Biochemist: The target is 3-isopropylmalate dehydratase from Pseudomonadota, possibly a single domain of it, and the binder is a 64-residue minibinder.
Target sequence: MSDPFRILTSGLVVIDQDNVDTDQIVPARFMTTVSAQSLGAALFHDARLAQAGKHPLDLADPQRQRILLAGRNFGCGSSREHAVWAIADYGLRAILAPSIADIFRGNALNNGLLAIDISDTLHERLIARPDSQVTIDLENQRLSDDRGHQEHFEIAPFARHCLLRGMDKLDYLLSQRDRTLAYEQQRSQPRQ
Starting binder sequence: MSEKERIIESLRRIMRKLLDALYYVKKAMEKTNDLEIMFILEDIKEILIDAYFDTQDEVNKLEQ

Predicted structure:
């Protein structure tokens, strides 16, 4: 499914805007004209066009800036996974915001994209220093910047389990199907 | 067998069928890059996952 997530140290792409909805992340018109493999090219397309190539995503090094720092209520709007697929296809691995819309958070975590709430303190520190490096340690549920701030983050235990293993909810359920089939075969065998 | 145990057995059979259906949804998703088909399959997947966990919740209530 996706690459396991354990620890990520990365720079930021900063989109300091509240209430970024899924239509801003991927305009709805791209749902009929691009393949799933092309959705990354549609990422924030209209904002990037309006800024004439000076949008943070246009200025970023995608190999070194793989964490999106956003404002409150990120990912509001539609319940479709296309925005998550576009963010992941672009190469982002994590989203940090003071709050993330519940449905978007669930979709992100179910697709190998870490989406977590951060404290207002950390958010303000990172906005003031957009060139910061951030370390996300999923195993220990800790975030740190490169200037001494550390904090714990919350994540649903099932989502953490899956992300550490590169699994989604479907992969987990199908692994239970395989174990059930093996268990039933074992019970059907005669004892010797 | 009590009526409660019979109901649990029936619910577990339904859960097994839901897992089988999810297997074929996964196989179909592996064969397409068409976004409209992917959205249809994603909707079917969500319905089946919701049904699986709703059924599991009923089993859990009965086993208390």
């Amino acid at each position: 499914m996706s690459d396991p997530f354990r620890i990520l140290t990365s720079g930021l792409v900063v989109i300091d805007q509240d209430n970024v909805d899924t239509d801003q992340i991927v305009p709805a018109r791209f749902m009929t004209t691009v393949s799933a493999q092309s959705l990354g090219a549609a990422l924030f397309h209209d904002a990037r066009l309006a800024q004439a190539g000076k949008h943070p995503l246009d200025l970023a090094d995608p190999q070194r800036q793989r964490i999106l720092l956003a404002g409150r209520n990120f990912g509001c709007g539609s319940s479709r996974e296309h925005a998550v697929w576009a963010i992941a296809d672009y190469g982002l691995r994590a989203i940090l915001a003071p709050s993330i819309a519940d449905i978007f958070r669930g979709n992100a975590l179910n697709n190998g994209l870490l989406a977590i709430d951060i404290s207002d303190t950390l958010h303000e520190r990172l906005i003031a220093r957009p060139d910061s490096q951030v370390t996300i340690d999923l195993e220990n549920q800790r975030l740190s910047d490169d200037r001494g701030h550390q904090e714990h983050f919350e994540i649903a235990p099932f989502a953490r389990h899956c992300l550490l293993r590169g699994m989604d909810k479907l992969d987990y359920l199908l692994s239970q199907r395989d174990r059930t089939l093996a268990y039933e075969q074992q019970r059907s065998q005669p004892r010797q | 067998m009590s009526e409660k145990e019979r109901i649990i057995e029936s619910l577990r059979r339904i859960m097994r069928k839901l897992l089988d259906a999810l297997y074929y949804v996964k196989k179909a998703m592996e064969k397409t890059n068409d976004l409209e088909i992917m959205f249809i399959l994603e909707d079917i997947k969500e319905i089946l996952i919701d049904a699986y966990f709703d059924t599991q919740d009923e089993v859990n209530k009965l086993e208390q």
Everything we discuss, structures and effects alike, comes out of a structure prediction model; nobody has measured binding.

Biochemist: The first round pairs two swaps, L19K/N33H. Binder Leu19, on the first helix, packs against target Leu173 and Arg177, while Asn33, in the loop between the helices, lightly touches target Ser35, Ala36 and Gln37. Does L19K/N33H reduce the binder's affinity for the target?

Structural biologist: Yes, predicted affinity seems to decrease, so the starting design remains the current lead. The model can't place either new side chain with confidence. Lysine is a poor replacement for a greasy contact with Leu173, and its positive charge would sit near Arg177, which may be part of the trouble. The histidine's share is unknown.

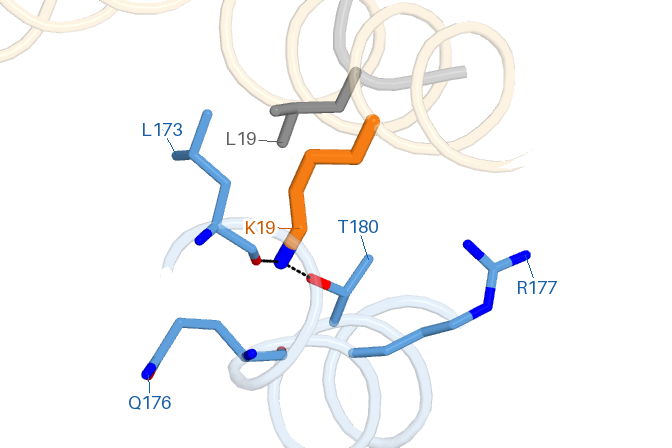
Close-up of L19K, with the old side chain in gray, the new one in orange and the target's Leu173, Gln176, Arg177 and Thr180 in blue. Only one of the repeated predictions is pictured each time, with dashes for its possible hydrogen bonds; only those that persist from model to model count as bonds in the text.

Biochemist: Next, K26Y/E42W. On the first helix, Lys26 packs on target Leu170 and Leu174 and forms a salt bridge with target Asp171. On the second, Glu42 packs on target Trp85 but lies close to target Glu81, a like charge. Tell me whether the K26Y/E42W variant gains or loses affinity for the target.

Structural biologist: It loses affinity, by prediction, and neither swap is kept. Both aromatic side chains lack a reliable modelled position, so the contacts can't say why, or which swap is to blame.

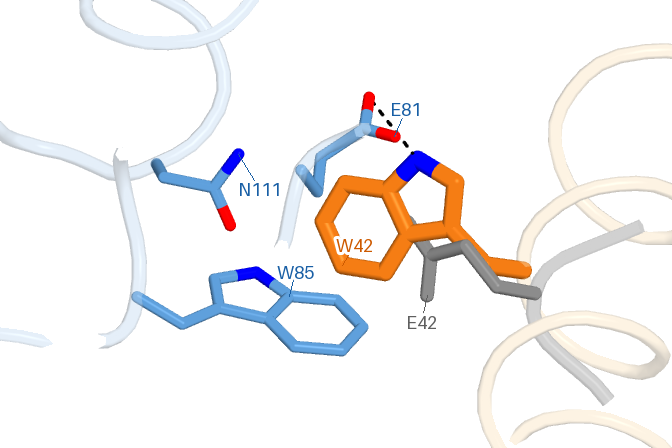
Close-up of E42W, with the target's Glu81, Trp85 and Asn111 drawn.

Biochemist: Now R16S/N33S. Arg16, on the first helix, has a salt bridge with target Glu184, and loop residue Asn33 has only those light touches. What's R16S/N33S likely to do to binding?

Structural biologist: Likely nothing, according to the model, and the current lead stays as it was. Ser16 makes no lasting contact with the target, and Ser33 just grazes target Val34. The Glu184 bridge may be worth little in this version of the binder, though a paired swap can't prove that.

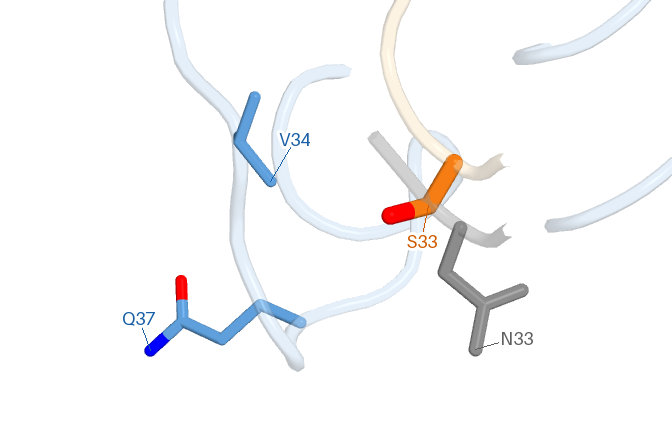
Close-up of N33S, with the target's Val34 and Gln37 drawn.

Biochemist: A single swap this time, F39N. Phe39, on the second helix, packs on target Met31, Arg80, His82 and Trp85. Can you tell me whether F39N improves or worsens binding to the target?

Structural biologist: Neither; it looks neutral in the prediction, and Phe39 stays. That is surprising, because Asn39 has only slight contact with target Met31, Glu81, His82 and Trp85, and the binder's Asp43 loses its salt bridge with target Arg80. The contacts don't explain why so much can go at so little cost.

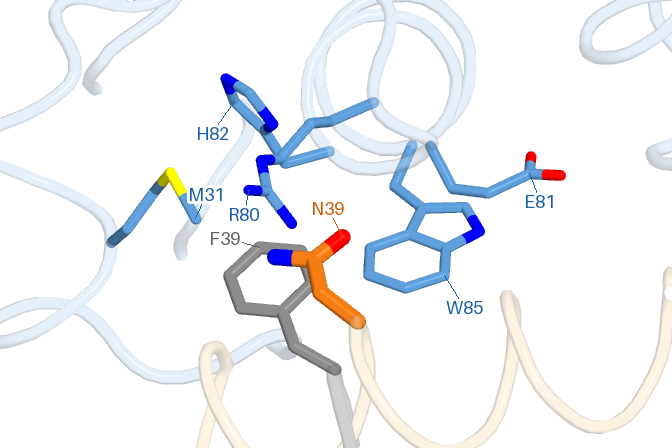
Close-up of F39N, with the target's Met31, Arg80, Glu81, His82 and Trp85 drawn.

Biochemist: Then I49A/F53G, both further along the second helix. Ile49 and Phe53 each pack on target Lys169 and Leu173. Does I49A/F53G reduce the binder's affinity for the target?

Structural biologist: No, predicted affinity seems steady, and the current lead is unchanged. Ala49 only skims Lys169 and Leu173, and Gly53 reaches nothing lasting. On the first helix, however, Leu19 picks up target Gln176 and Leu22 picks up Leu173, which may make up for the loss.

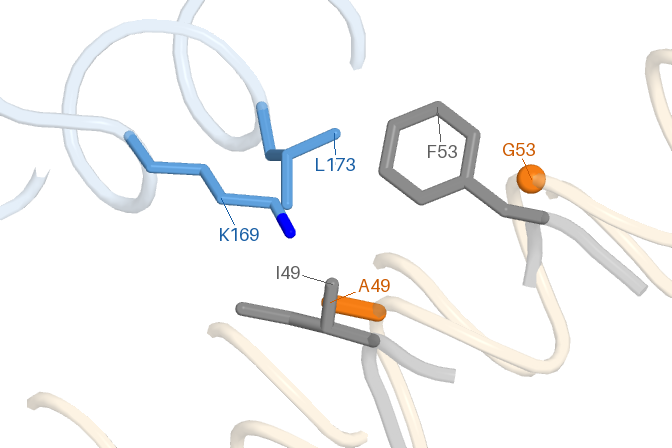
Close-up of I49A and F53G, with the target's Lys169 and Leu173 drawn.

Biochemist: E42N/E46N next, on the second helix. Glu42 is the residue packed on target Trp85 beside the like-charged Glu81; Glu46 has no steady contact. Tell me whether the E42N/E46N variant gains or loses affinity for the target.

Structural biologist: It gains affinity, by prediction, so both swaps carry forward in a new current lead. Asn42 still packs on Trp85 and now hydrogen-bonds to Glu81, as does Asn46. Trading negative charge for neutral, polar side chains probably suits the acidic Glu81 better. The two weren't separated, so neither gets sole credit.

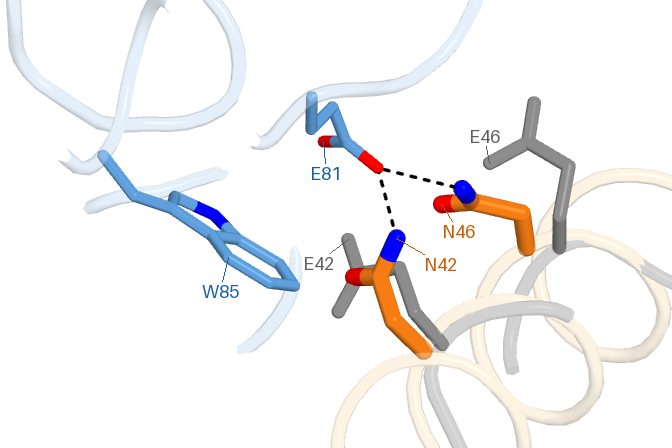
Close-up of E42N and E46N, with the target's Glu81 and Trp85 drawn.

Biochemist: On that lead, F39M/Q56L. Phe39 still packs on target Met31, Arg80, His82 and Trp85, while Gln56, later on the same helix, touches nothing steadily. What's F39M/Q56L likely to do to binding?

Structural biologist: Likely nothing, as modelled, and neither swap is adopted. Met39 packs on the same four target residues, and Leu56 is as idle as the glutamine was. One greasy side chain seems able to stand in for another at position 39.

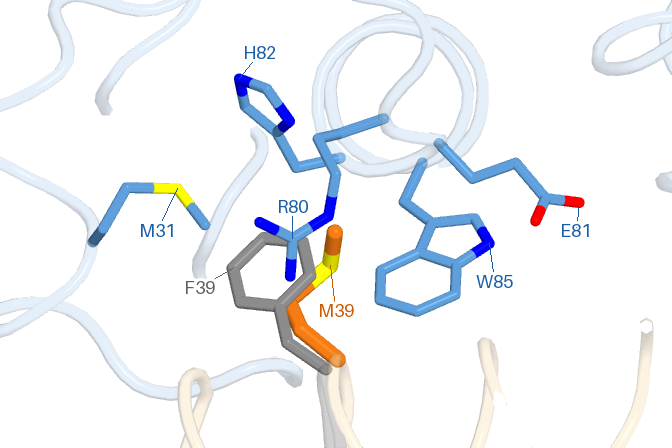
Close-up of F39M, with the target's Met31, Arg80, Glu81, His82 and Trp85 drawn.

Biochemist: Y52S, alone. Tyr52, on the second helix, packs on target Leu173. Can you tell me whether Y52S improves or worsens binding to the target?

Structural biologist: Improves it, the model predicts, and Ser52 joins the current lead. The serine still packs on Leu173. Nearby, Ile49 gains target Leu170, and Phe53 gains Phe158 and Tyr172, though Lys26 loses its salt bridge with Asp171. A smaller residue at 52 may let its neighbors settle closer to the target.

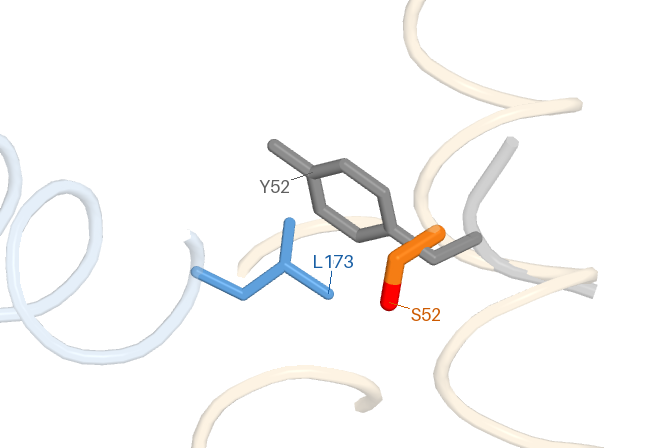
Close-up of Y52S, with the target's Leu173 drawn.

Biochemist: Now D20Y/F39E. Asp20, on the first helix, forms a salt bridge with target Arg177, and Phe39 has its usual four partners. Does D20Y/F39E reduce the binder's affinity for the target?

Structural biologist: Yes, predicted affinity seems to fall a long way, and the current lead stands. Tyr20 finds no steady contact. Glu39 packs on target Arg80, Glu81 and Trp85 and hydrogen-bonds to His82 and to the backbone of Glu81 and His82. Even so, Arg16, Leu22 and Tyr23 lose contacts with target Leu181, Leu173 and Arg177 respectively. Charge is a likely factor: one swap removes Arg177's partner, and the other puts an acid beside Glu81. Their shares can't be divided.

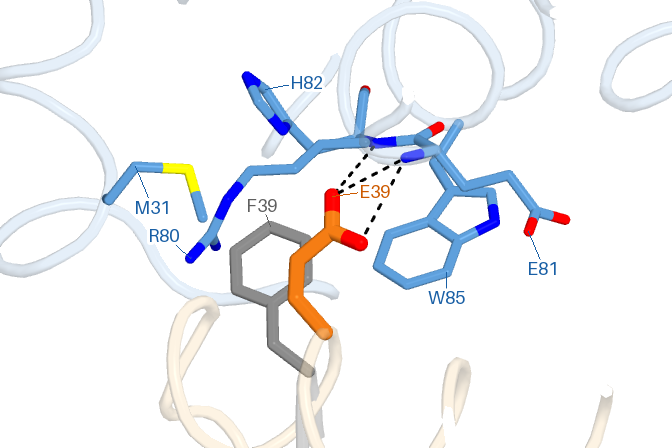
Close-up of F39E, with the target's Met31, Arg80, Glu81, His82 and Trp85 drawn.

Biochemist: Back to position 19 with L19Q by itself. Leu19 packs on target Leu173 and Arg177. Tell me whether the L19Q variant gains or loses affinity for the target.

Structural biologist: It loses affinity, by prediction, so Leu19 stays. Gln19 keeps Arg177 and adds a hydrogen bond to target Thr180, but it no longer packs on Leu173. The polar gain probably doesn't repay the lost greasy contact.

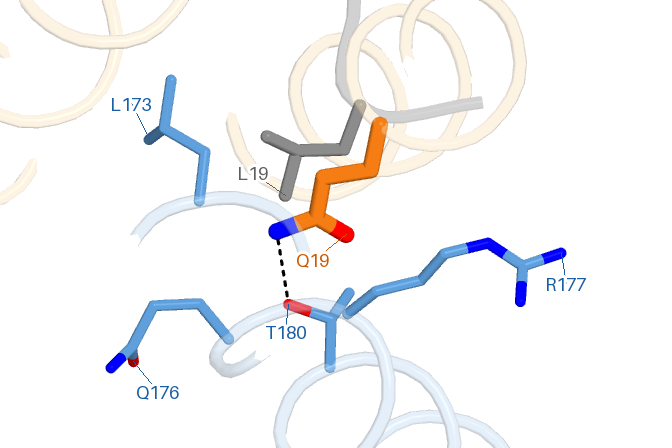
Close-up of L19Q, with the target's Leu173, Gln176, Arg177 and Thr180 drawn.

Biochemist: L22Y, also on the first helix. Leu22 packs on target Leu170 and Leu173. What's L22Y likely to do to binding?

Structural biologist: Likely diminish it, and severely, in the model's view; Leu22 is retained. Tyr22 packs on target Asp168 and Leu170 and hydrogen-bonds to Asp168, but the whole binder shifts. Arg16 loses Leu181, Leu19 loses Arg177, and Asp20 loses its salt bridge with Arg177. The tyrosine is probably too big for this spot.

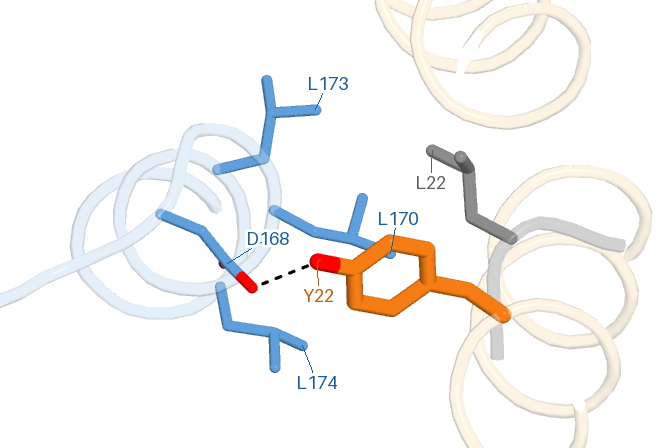
Close-up of L22Y, with the target's Asp168, Leu170, Leu173 and Leu174 drawn.

Biochemist: F53M now. In the current lead, Phe53 packs on target Phe158, Lys169, Tyr172 and Leu173. Can you tell me whether F53M improves or worsens binding to the target?

Structural biologist: Worsens it, by a large predicted margin, so Phe53 remains. Met53 keeps only Leu173, and Leu19's new contact with target Gln176 doesn't compensate. Losing the aromatic neighbors Phe158 and Tyr172 is the likely cost.

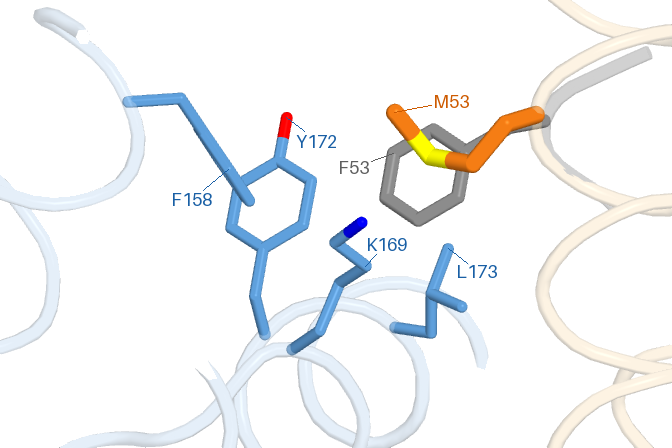
Close-up of F53M, with the target's Phe158, Lys169, Tyr172 and Leu173 drawn.

Biochemist: Y23M/F53E pairs the helices. Tyr23, on the first, packs on target Arg177; Phe53 has the four partners just named. Does Y23M/F53E reduce the binder's affinity for the target?

Structural biologist: Yes, predicted affinity seems to drop sharply, and the current lead holds. Glu53 forms a salt bridge with Lys169, and Lys26 regains its bridge to Asp171. Against that, Met23 has only faint contact with Leu174 and Arg177, while Leu22, Ile49 and Ser52 each lose a target leucine. A charged residue at 53 probably can't replace the broad greasy contact, though Y23M may contribute.

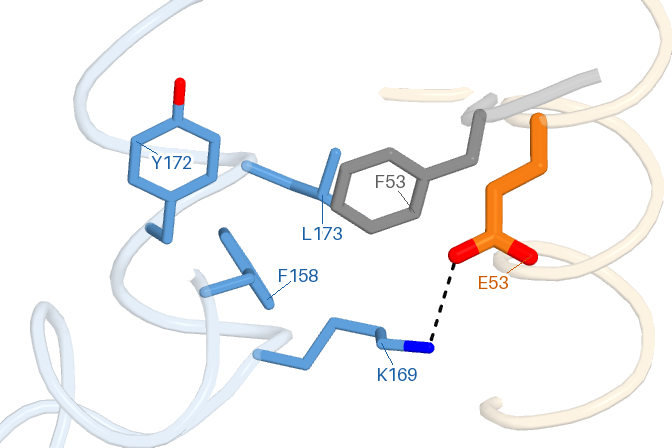
Close-up of F53E, with the target's Phe158, Lys169, Tyr172 and Leu173 drawn.

Biochemist: And F53Y, which keeps the ring and adds a hydroxyl, against those same four partners? Tell me whether the F53Y variant gains or loses affinity for the target.

Structural biologist: It loses affinity, again heavily, by prediction, and Phe53 stays. Tyr53 still packs on Lys169 and Leu173 but gives up Phe158 and Tyr172. The added polar group may be unwelcome beside those rings.

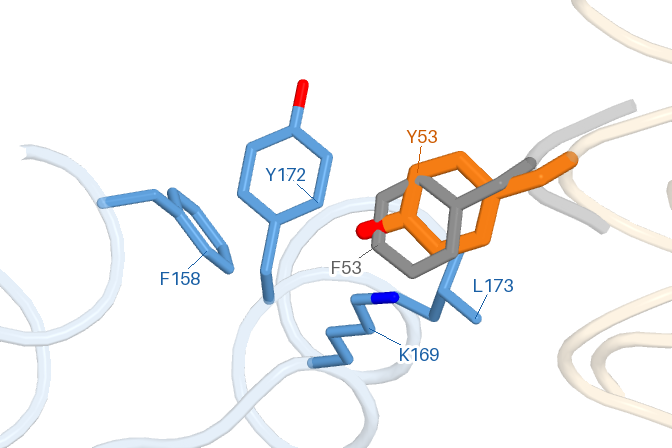
Close-up of F53Y, with the target's Phe158, Lys169, Tyr172 and Leu173 drawn.

Biochemist: Y23L/L35F next. Tyr23 packs on target Arg177, and Leu35, at the start of the second helix, packs on target Met31, Ala36 and Leu39. What's Y23L/L35F likely to do to binding?

Structural biologist: Likely diminish it, as modelled, so neither swap is kept. Phe35 holds the same three partners, but Leu23 trades Arg177 for Leu174. Elsewhere, Arg16 loses Leu181, Leu22 loses Leu173, and Asn33 loses a hydrogen bond to Gln37. The missing tyrosine contact may matter, but the pair leaves that open.

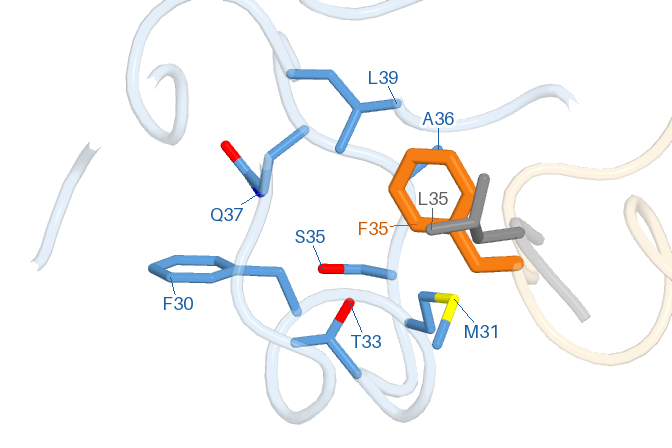
Close-up of L35F, with target residues including Met31, Ala36, Gln37 and Leu39 drawn.

Biochemist: R16N/Y23D, both on the first helix. Arg16 now packs on target Leu181 as well as bridging to Glu184, and Tyr23 packs on Arg177. Can you tell me whether R16N/Y23D improves or worsens binding to the target?

Structural biologist: Worsens it, the model predicts, and the current lead is untouched. Asn16 keeps a hydrogen bond to Glu184 but loses Leu181. Asp23 hardly meets Arg177, and Leu22 again loses Leu173. Both new side chains are smaller and probably cover less of the target; which one matters more is unclear.

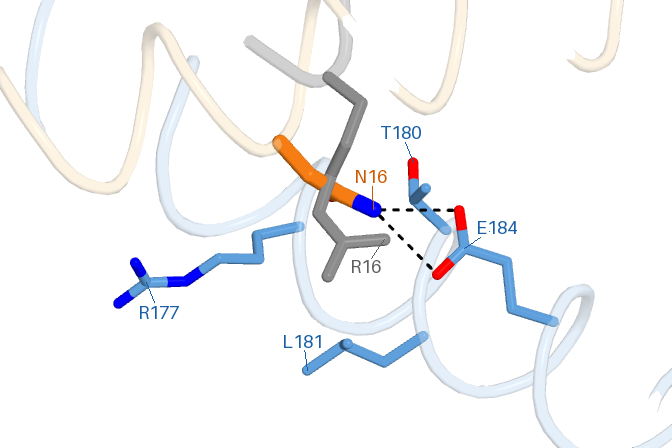
Close-up of R16N, with the target's Arg177, Thr180, Leu181 and Glu184 drawn.

Biochemist: Then F39M/I49Q on the second helix. Phe39 packs on target Met31, Arg80, His82 and Trp85; Ile49 packs on Lys169, Leu170 and Leu173. Does F39M/I49Q reduce the binder's affinity for the target?

Structural biologist: No, predicted affinity seems to increase, and both swaps enter the current lead. Met39 keeps all four partners. Gln49 still packs on Leu173 and its side chain hydrogen-bonds to the backbone of Leu170, while Glu36 gains target Thr32. That new polar contact may help, but the pair doesn't isolate it.

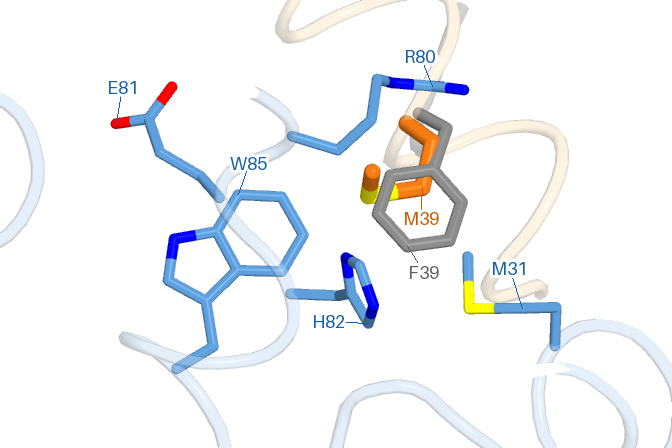
Close-up of F39M, with the target's Met31, Arg80, Glu81, His82 and Trp85 drawn.

Biochemist: So which design finishes best overall?

Structural biologist: This one, carrying E42N, E46N, Y52S, F39M and I49Q. It is predicted to bind far better than the starting design, with a confidently modelled interface.
Final binder sequence: MSEKERIIESLRRIMRKLLDALYYVKKAMEKTNDLEIMMILNDIKNILQDASFDTQDEVNKLEQ

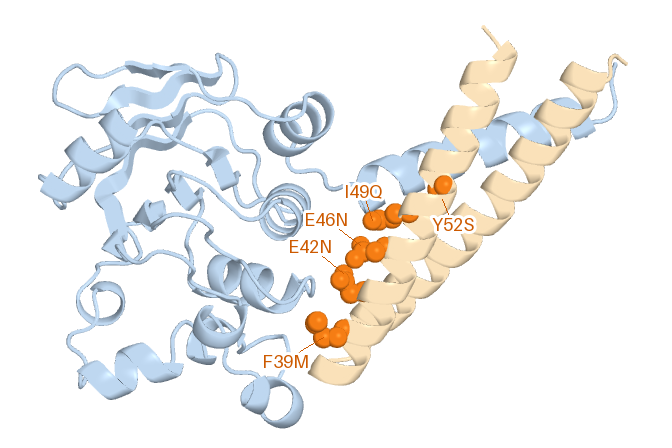
The whole final complex, with the target in pale blue, the binder in pale orange and the side chains that differ from the start as orange spheres.

Biochemist: What does this target want from a binder?

Structural biologist: The predictions favor a greasy core with matched charges around it. On the first helix, keep leucine at 19 and 22 for target Leu170 and Leu173; polar glutamine at 19 and bulky tyrosine at 22 each hurt alone. Asp20 answers Arg177, and Arg16 answers Glu184, though the evidence on losing either comes only from paired swaps. Tyr23 also looks worth keeping, since every pair that replaced it did worse.

On the second helix, phenylalanine at 53 suits the pocket of Phe158, Lys169, Tyr172 and Leu173. Once it is settled there, even methionine or tyrosine costs a lot, although glycine, paired with I49A, was tolerated in the starting design. Small serine fits at 52. Neutral, polar asparagines at 42 and 46 suit Glu81, and Asp43 pairs with Arg80. Position 39 accepts phenylalanine or methionine, and glutamine at 49 looks promising, though it was tried only alongside F39M.

Avoid adding acids near Glu81, trading the leucine contacts for polar ones, or crowding the first helix. All of this is what the model favors, and only a binding experiment can test it.